# Shaping a nanobody against a nucleotide hydrolase

A proline, its ring closed back onto its own backbone, sits between a phenylalanine and a lysine in one loop of the target, oxidized purine nucleoside triphosphate hydrolase from Gammaproteobacteria. The binder facing this loop is a nanobody. Nothing here has been made or assayed; all structures and binding effects are predictions.

Target sequence: MKPSHLKVRDIDWEGWQPDLTTTLMFVRRQREVLLIRKKTGLGKGKINGPGGKLEAQETPAECAVRETQEELNIVPINPVPRAELFFHAIDFPKILAFVFVADAFEGFPKESAEAMPLWTPMDALPFDQMWADDEFWLPQVLTDQSLKGWFSFVGDRLIDHEVIEGSVSF

Starting nanobody: EVQLVESGGGLVQPGGSLRLSCVGSGRLSTAFILGWYRQAPGQEPEFLARINGAGLIDYADSVKGRFTISRDLAKSTVYLQMDYLKPEDTAVYYCNAYNLDKDEEAWGQGTQVTVSS

Co-folded model of the target and the binder:
């Protein structure tokens, strides 16, 4: 039985505020999506999308583009907002993530100190090497659905989640 | 890596109060989430309270209204004021610091609180 304070329906989302606001960017090409293997920071060793922490005076779209350029040396073109994700944790920072998709980019992906690029087939996503929540929202995002998601974690273990399809704006 | 040292634990009667302190070996900046946990023998660790860099505070339902977290960044110290203590509050109390810039976590060694008549 899940601890009641970690069920998403029992969390006070109206009073909830993140410790970190972050972005994720998923660049697509044909039937592949550009992922990274994280070399540093939160989630080191996992496969994820490029992204990072929102800076002062920065919009989520600007952050998503900047982080992708820093990590992979490419500039995504016309990013579209697709998901707003709320990550609740007690033993971990509370994270709000804004997710973008782009179908065009400038430059050539390069490995950086922070990340190794991985063109990955969208029908063969390596969920066993990713954060446990990704399987519950990433496929929908990659098929152009928009959604909000609420997730609770203890460490890197997903305890509960809820995903609701619907338009997003950010 | 910051090191944390708790103090202020001890024996107290039911209904009494204690104030725990936790001092960091380095500056506890607003880049840290600071928190308190407790663990009784044979139990899983229990979250009690935390305060983030912006000063936003979260409490566990079990202690809301009785416990108060605060901090003094100039002294690199976080506090837990515990009022109306009950025998079920008996545990080892740990402070915790999570560095949001470095993704590093530190724990104190704990201080015993015993609530008994």
């Amino acid at each position: 039985m899940k601890p009641s304070h970690l069920k998403v329906r029992d969390i006070d989302w109206e009073g909830w505020q993140p410790d970190l606001t972050t972005t994720l960017m998923f660049v697509r090409r044909q039937r592949e999506v550009l992922l990274i293997r994280k070399k540093t920071g939160l989630g080191k060793g996992k496969i994820n999308g490029p992204g990072g922490k929102l800076e002062a005076q920065e919009t989520p779209a600007e952050c998503a583009v900047r982080e992708t350029q820093e990590e992979l040396n490419i500039v995504p073109i016309n990013p579209v907002p697709r998901a707003e994700l709320f990550f609740h944790a007690i033993d971990f920072p509370k994270i709000l993530a804004f997710v973008f998709v782009a179908d065009a980019f400038e430059g050539f992906p390069k490995e950086s100190a922070e990340a190794m690029p991985l063109w990955t087939p969208m029908d063969a996503l390596p969920f066993d090497q990713m954060w446990a929540d990704d399987e519950f929202w990433l496929p929908q995002v990659l098929t152009d659905q928009s959604l909000k998601g609420w997730f609770s974690f203890v460490g890197d273990r997903l305890i509960d989640h809820e995903v609701i399809e619907g338009s997003v704006s950010f | 890596e910051v090191q944390l040292v708790e103090s202020g634990g001890g024996l107290v009667q039911p209904g009494g109060s204690l104030r725990l302190s936790c001092v960091g070996s380095g500056r506890l900046s607003t880049a840290f989430i600071l928190g308190w946990y407790r663990q009784a023998p044979g139990q899983e660790p229990e979250f009690l309270a935390r305060i983030n860099g912006a000063g936003l505070i979260d409490y566990a339902d079990s202690v809301k209204g009785r416990f108060t977290i605060s901090r003094d960044l100039a002294k690199s110290t976080v506090y837990l004021q515990m009022d109306y203590l009950k025998p079920e509050d008996t545990a080892v109390y740990y402070c915790n610091a999570y560095n949001l810039d470095k993704d590093e976590e530190a724990w104190g060694q704990g201080t015993q609180v015993t609530v008994s008549s």

Numbering is sequential along each chain, not by an antibody scheme. Every replacement is made in the incumbent, the best binder so far.

At the start, binder I33, Y98 and L100 pack against that proline, target P93. Binder R50 and D58 form salt bridges with target D19 and K94, respectively, while framework residues Y37 and F47 meet target I90.

## 1. What does S29T/F32Y/L56Q do?

It outperforms the starting design in silico and becomes the incumbent. In CDR2, Q56 packs against target Q17 as leucine did, while CDR1 positions 29 and 32 make no lasting contact before or after. The contacts do not explain the gain, and no single replacement can take credit.

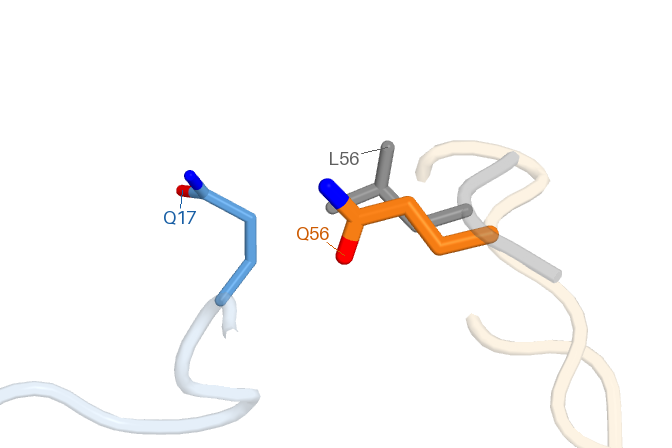
L56Q beside target Q17, with the old side chain gray, the new one orange and target residues blue. Dashes in these pictures mark polar contacts in a single prediction; a bond that most other predictions lack is treated as absent in the text.

## 2. How does R50K fare?

The mutant underperforms in silico. The CDR2 arginine pairs with target D19 despite lying near positively charged target K94; with lysine, no reliable binding pose emerges. Charge alone seems insufficient, perhaps because arginine's broad guanidinium group offers more ways to hydrogen-bond.

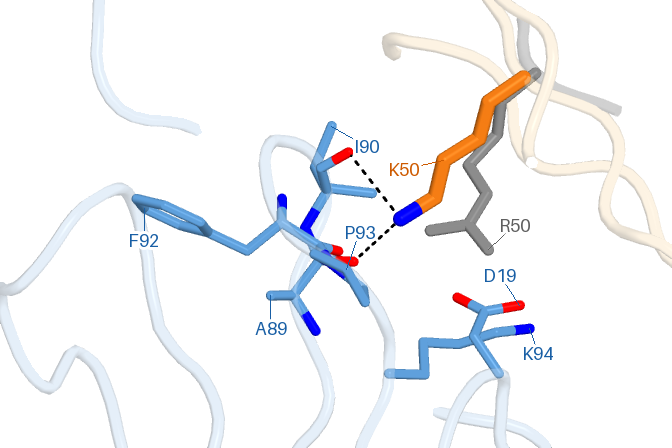
R50K with target D19, I90, F92 and K94.

## 3. What comes of D58S/Y98D/D103E?

This mutant underperforms by a wide margin in silico, and its placement is uncertain. In the incumbent, D58 pairs with target K94, Y98 rests on target P93, and D103 touches target G41 and L42 while pairing with K53. Any of these replacements could be responsible.

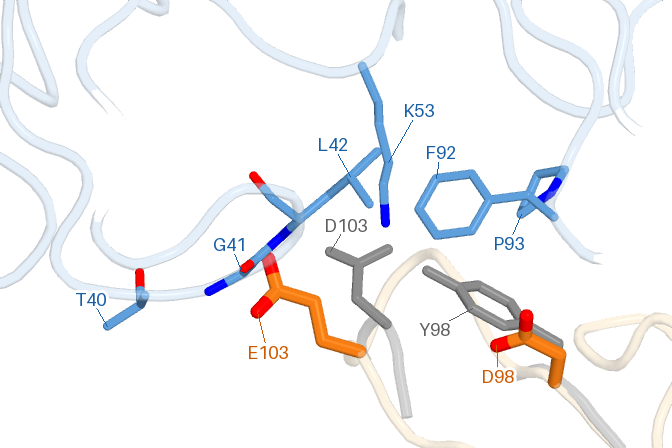
D103E and Y98D laid onto the earlier pose, near target L42, K53 and P93.

## 4. What happens with Y98F?

It performs about level with the incumbent in silico and is not kept. Phenylalanine at this CDR3 position packs on target P93 just as tyrosine does, suggesting that the hydroxyl is dispensable.

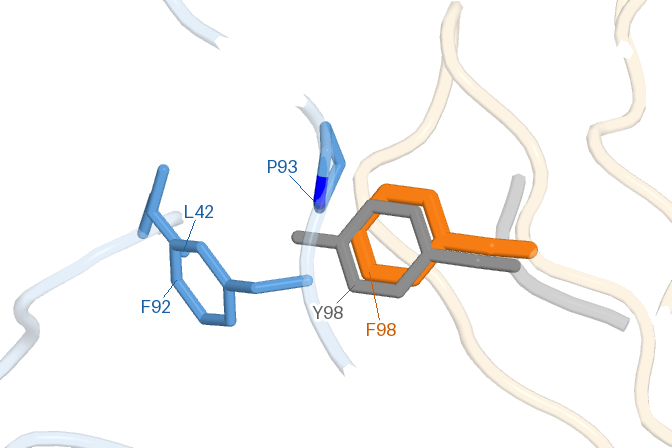
Y98F near target L42, F92 and P93.

## 5. How does R50N compare?

In silico, it underperforms heavily. Short, neutral asparagine cannot reproduce arginine's salt bridge to target D19, and the model finds no convincing pose. Together with the lysine mutant, this suggests that both the reach and the head group of arginine matter.

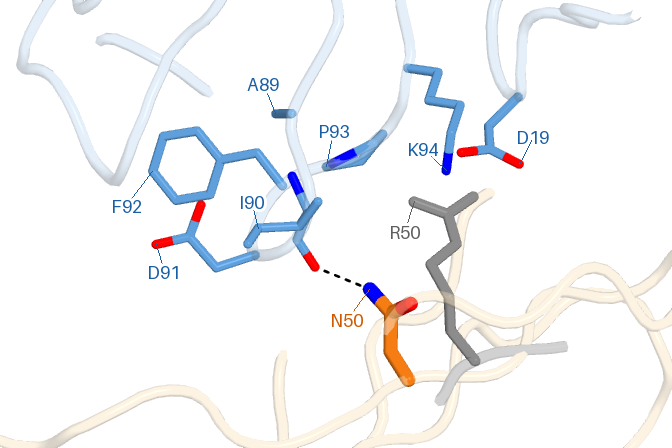
R50N with target D19, I90, F92 and K94.

## 6. What is the effect of D58Q?

The mutant greatly underperforms in silico. The incumbent's CDR2 aspartate forms a salt bridge with target K94, whereas the glutamine version has no dependable pose. Losing the negative charge is a likely cause, though the added length may also count.

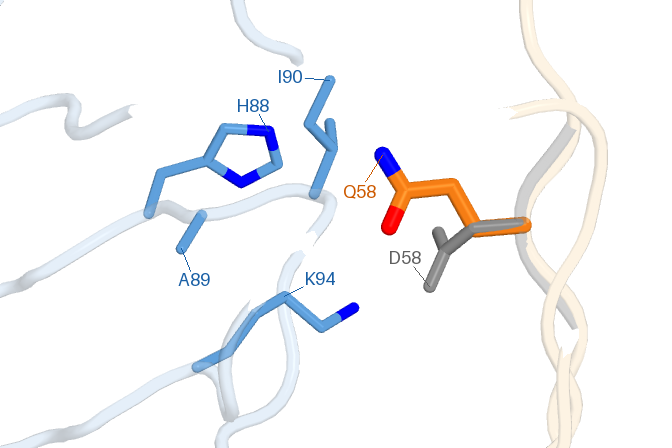
D58Q laid onto the earlier pose, near target I90 and K94.

## 7. Where does R50Y/Y98S/L100F lead?

It underperforms severely in silico, with no trustworthy pose. The replacements remove the arginine paired with target D19, the ring on target P93, and the leucine lying against target D19, L20 and P93. Their effects cannot be separated, although other substitutions for R50 are costly by themselves.

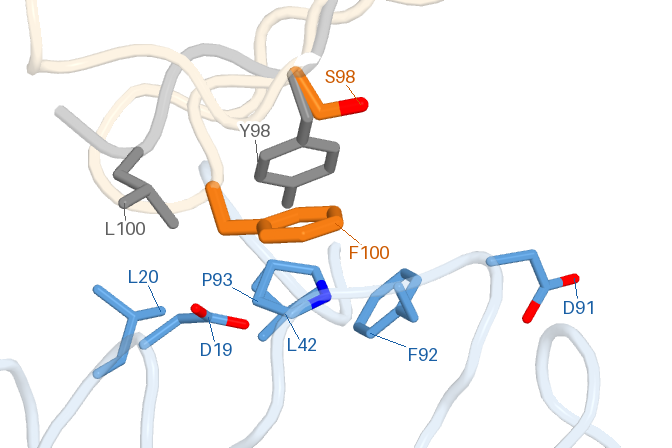
L100F and Y98S laid onto the earlier pose, near target D19, L20 and P93.

## 8. What does L100T change?

This CDR3 mutant outperforms the incumbent in silico and takes its place. Leucine packs on target D19, L20 and P93, with a backbone hydrogen bond to target K53. Threonine keeps L20 and both packs against and hydrogen-bonds to K53, so a small polar group may better suit this spot between a leucine and a lysine.

Elsewhere, binder R50 moves clear of target K94 and bonds to the target I90 backbone. Binder Y37 loses its own bond to that backbone, and Y98 loses its packing on target P93.

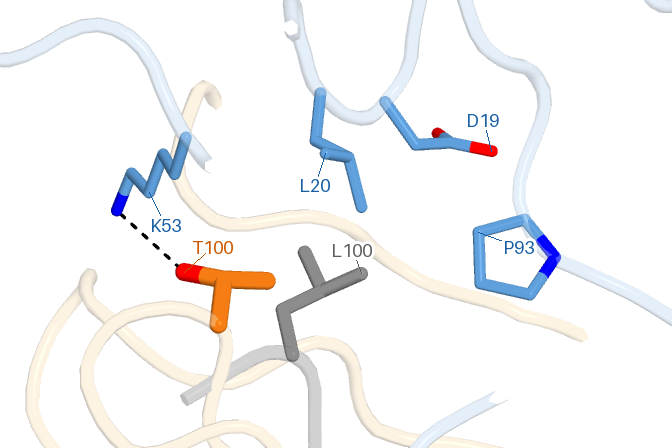
L100T among target D19, L20, K53 and P93.

## 9. What follows from E105Q?

It strongly outperforms in silico, making it the new incumbent. The CDR3 glutamate has no steady target contact, and glutamine only grazes target D91. Removing a negative charge near that aspartate may ease repulsion.

The pose also shifts. Binder Y37 regains its bond to the target I90 backbone and packs on target M1, while binder Q43 hydrogen-bonds to target K2. Binder R50 gives up its bonds to the backbone of target I90 and F92. The benefit may therefore be largely indirect.

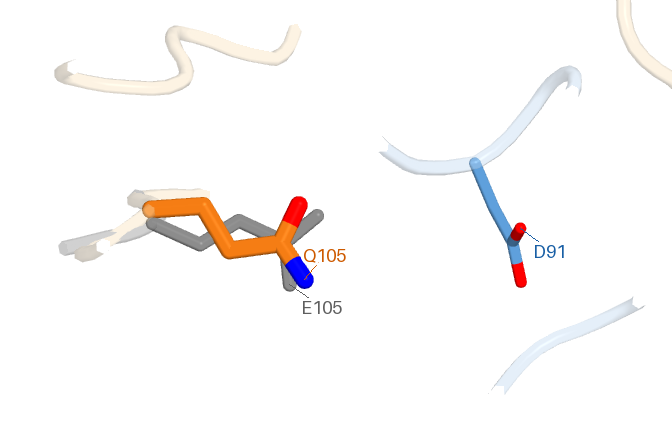
E105Q near target D91, with the old binder laid onto the new pose.

## 10. How does I33V/Q56R/D103E perform?

In silico, the mutant underperforms badly. V33 retains isoleucine's packing on target D19 and P93. R56 adds hydrogen bonds to target Q17 and P18 and a salt bridge to D19, but sits near the like charge of K94. E103 trades aspartate's salt bridge with target K53 for one with K38.

Meanwhile, framework contacts with target M1 and K2 disappear. The new polar contacts apparently fail to compensate, though no one replacement can be blamed.

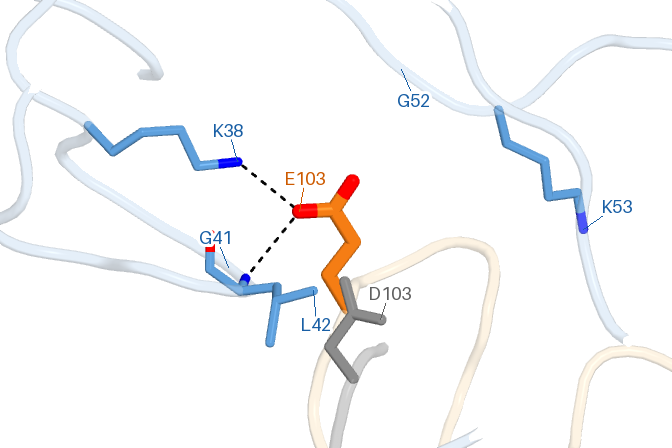
D103E near target K38, G41, L42 and K53.

## 11. What does Y98V do?

It underperforms sharply in silico. Tyrosine in the incumbent covers target F92 and P93, but valine reaches only P93. Binder R50 also loses its salt bridge to target D19, and T100 its backbone bond to target K53. Since phenylalanine is tolerated, this position probably needs an aromatic ring's broad face.

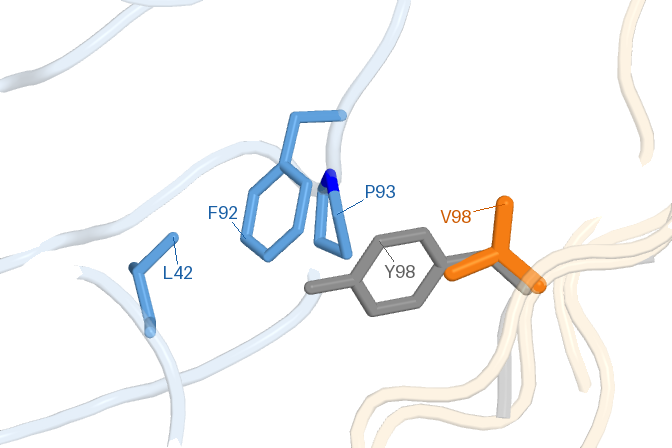
Y98V near target L42, F92 and P93.

## 12. What comes of Y98K/D101E/D103T?

This CDR3 mutant underperforms by far in silico and cannot be placed reliably. Y98 loses the ring that covers target F92 and P93, D103 loses the charge that pairs with target K53, and D101, which only brushes K53, grows longer. The ring is a plausible culprit, but is not isolated here.

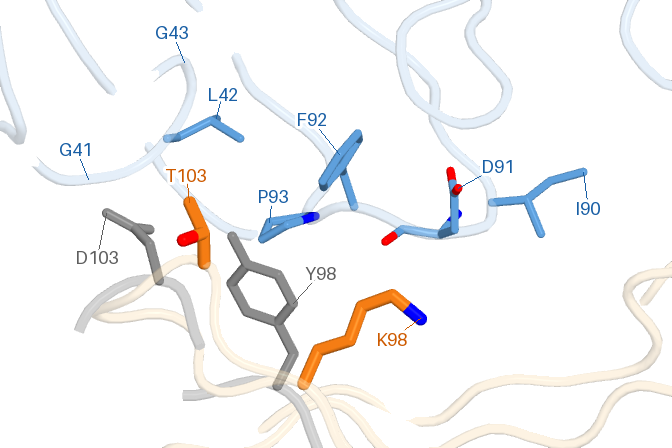
D103T and Y98K near target L42, F92 and P93.

## 13. How does L28F/L34Y/Q56N fare?

It roughly matches the incumbent in silico, so the incumbent stays. CDR1 positions 28 and 34 make no steady target contact either way, and N56 hydrogen-bonds to target Q17 where glutamine packed. Binder R50 exchanges its salt bridge with target D19 for bonds to the backbone of target A89 and F92, suggesting that arginine can serve in more than one way.

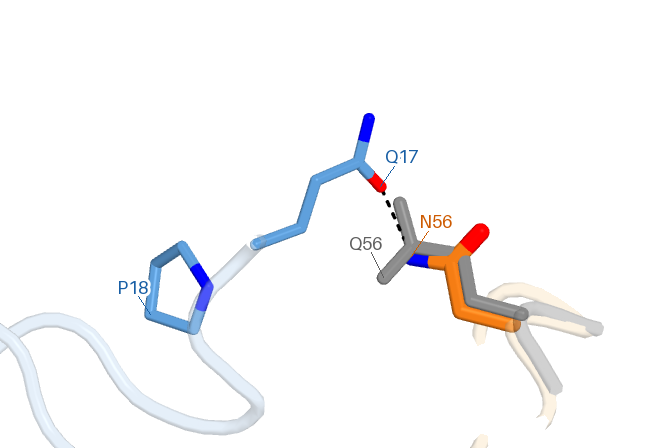
Q56N beside target Q17 and P18.

## 14. What happens with Y32L/Q56N/T100I?

The mutant underperforms markedly in silico. Position 32 stays out of contact, and N56 still packs on target Q17. I100 spreads over target D19, L20 and P93, much as leucine did, but lacks threonine's backbone bond to target K53. Framework contacts with target M1, K2 and I90 are also lost. The result fits a preference for threonine without isolating it.

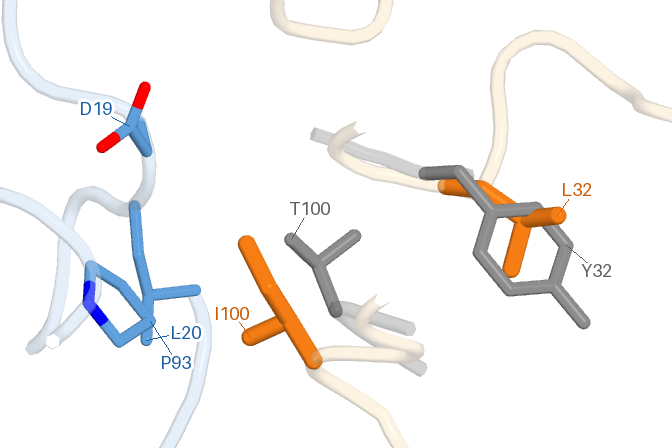
T100I and Y32L, with target D19, L20 and P93.

## 15. What is the effect of Y98D?

It underperforms steeply in silico, leaving no credible pose. A short, charged side chain replaces the ring lying on target F92 and P93. Aspartate probably suits that nonpolar surface poorly and may be repelled by nearby target D91.

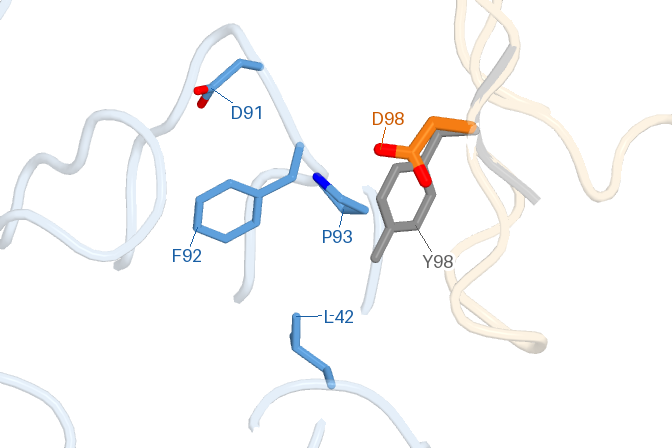
Y98D laid onto the earlier pose, near target D91, F92 and P93.

## 16. How does I33N compare?

In silico, it underperforms the incumbent. The CDR1 isoleucine packs on target D19 and P93; asparagine adds a hydrogen bond to D19 but lets go of P93. Binder R50 also loses its salt bridge to D19. Nonpolar cover for the proline appears to be worth more than the new bond.

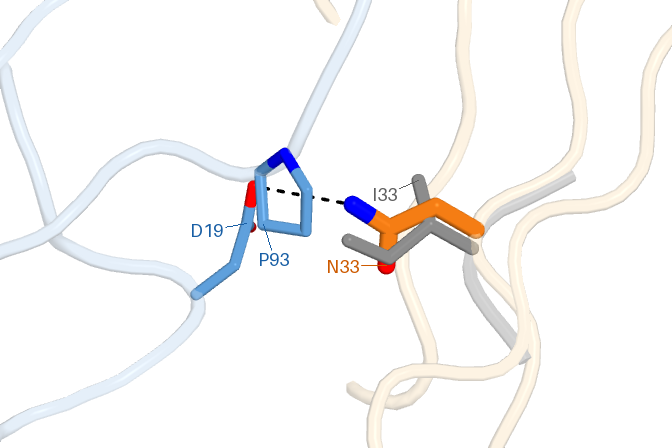
I33N beside target D19 and P93.

## The best design

The best design is the mutant from trial 9, carrying S29T/F32Y/L56Q/L100T/E105Q. It far outperforms the start in silico, and its interface is predicted with confidence.

Final nanobody: EVQLVESGGGLVQPGGSLRLSCVGSGRLTTAYILGWYRQAPGQEPEFLARINGAGQIDYADSVKGRFTISRDLAKSTVYLQMDYLKPEDTAVYYCNAYNTDKDEQAWGQGTQVTVSS

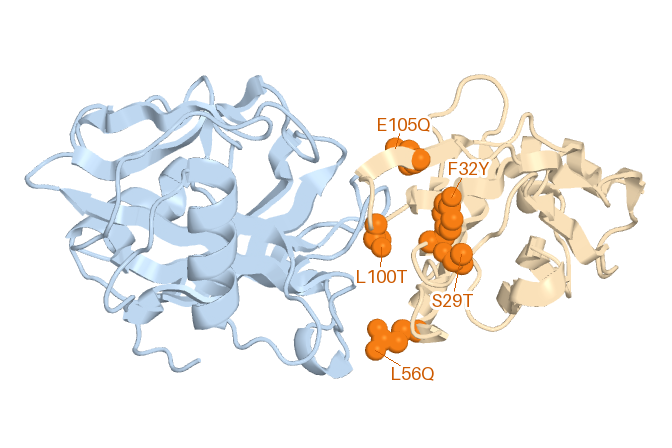
The final complex, with the target pale blue, the binder pale orange and the side chains changed from the start as orange spheres.

## What this target wants

The predictions favor nonpolar cover for target P93: an aromatic ring at binder position 98, which can also reach target F92, and isoleucine at 33. Around that patch, they favor arginine at 50 near target D19 and aspartate at 58 opposite target K94. Threonine is preferred to leucine at 100, beside target L20 and K53, and neutral glutamine to glutamate at 105, near target D91.

Binder D103 pairs with target K53, and framework residues 37 and 43–47 hold target M1, K2 and I90, though none of these is varied alone. Position 56 appears to accept either glutamine or asparagine.

The predictions argue against shrinking or charging position 98, replacing R50 even with lysine, neutralizing D58, or making position 33 polar. Extra hydrogen bonds and salt bridges do not reliably improve predicted binding when existing contacts are lost in exchange.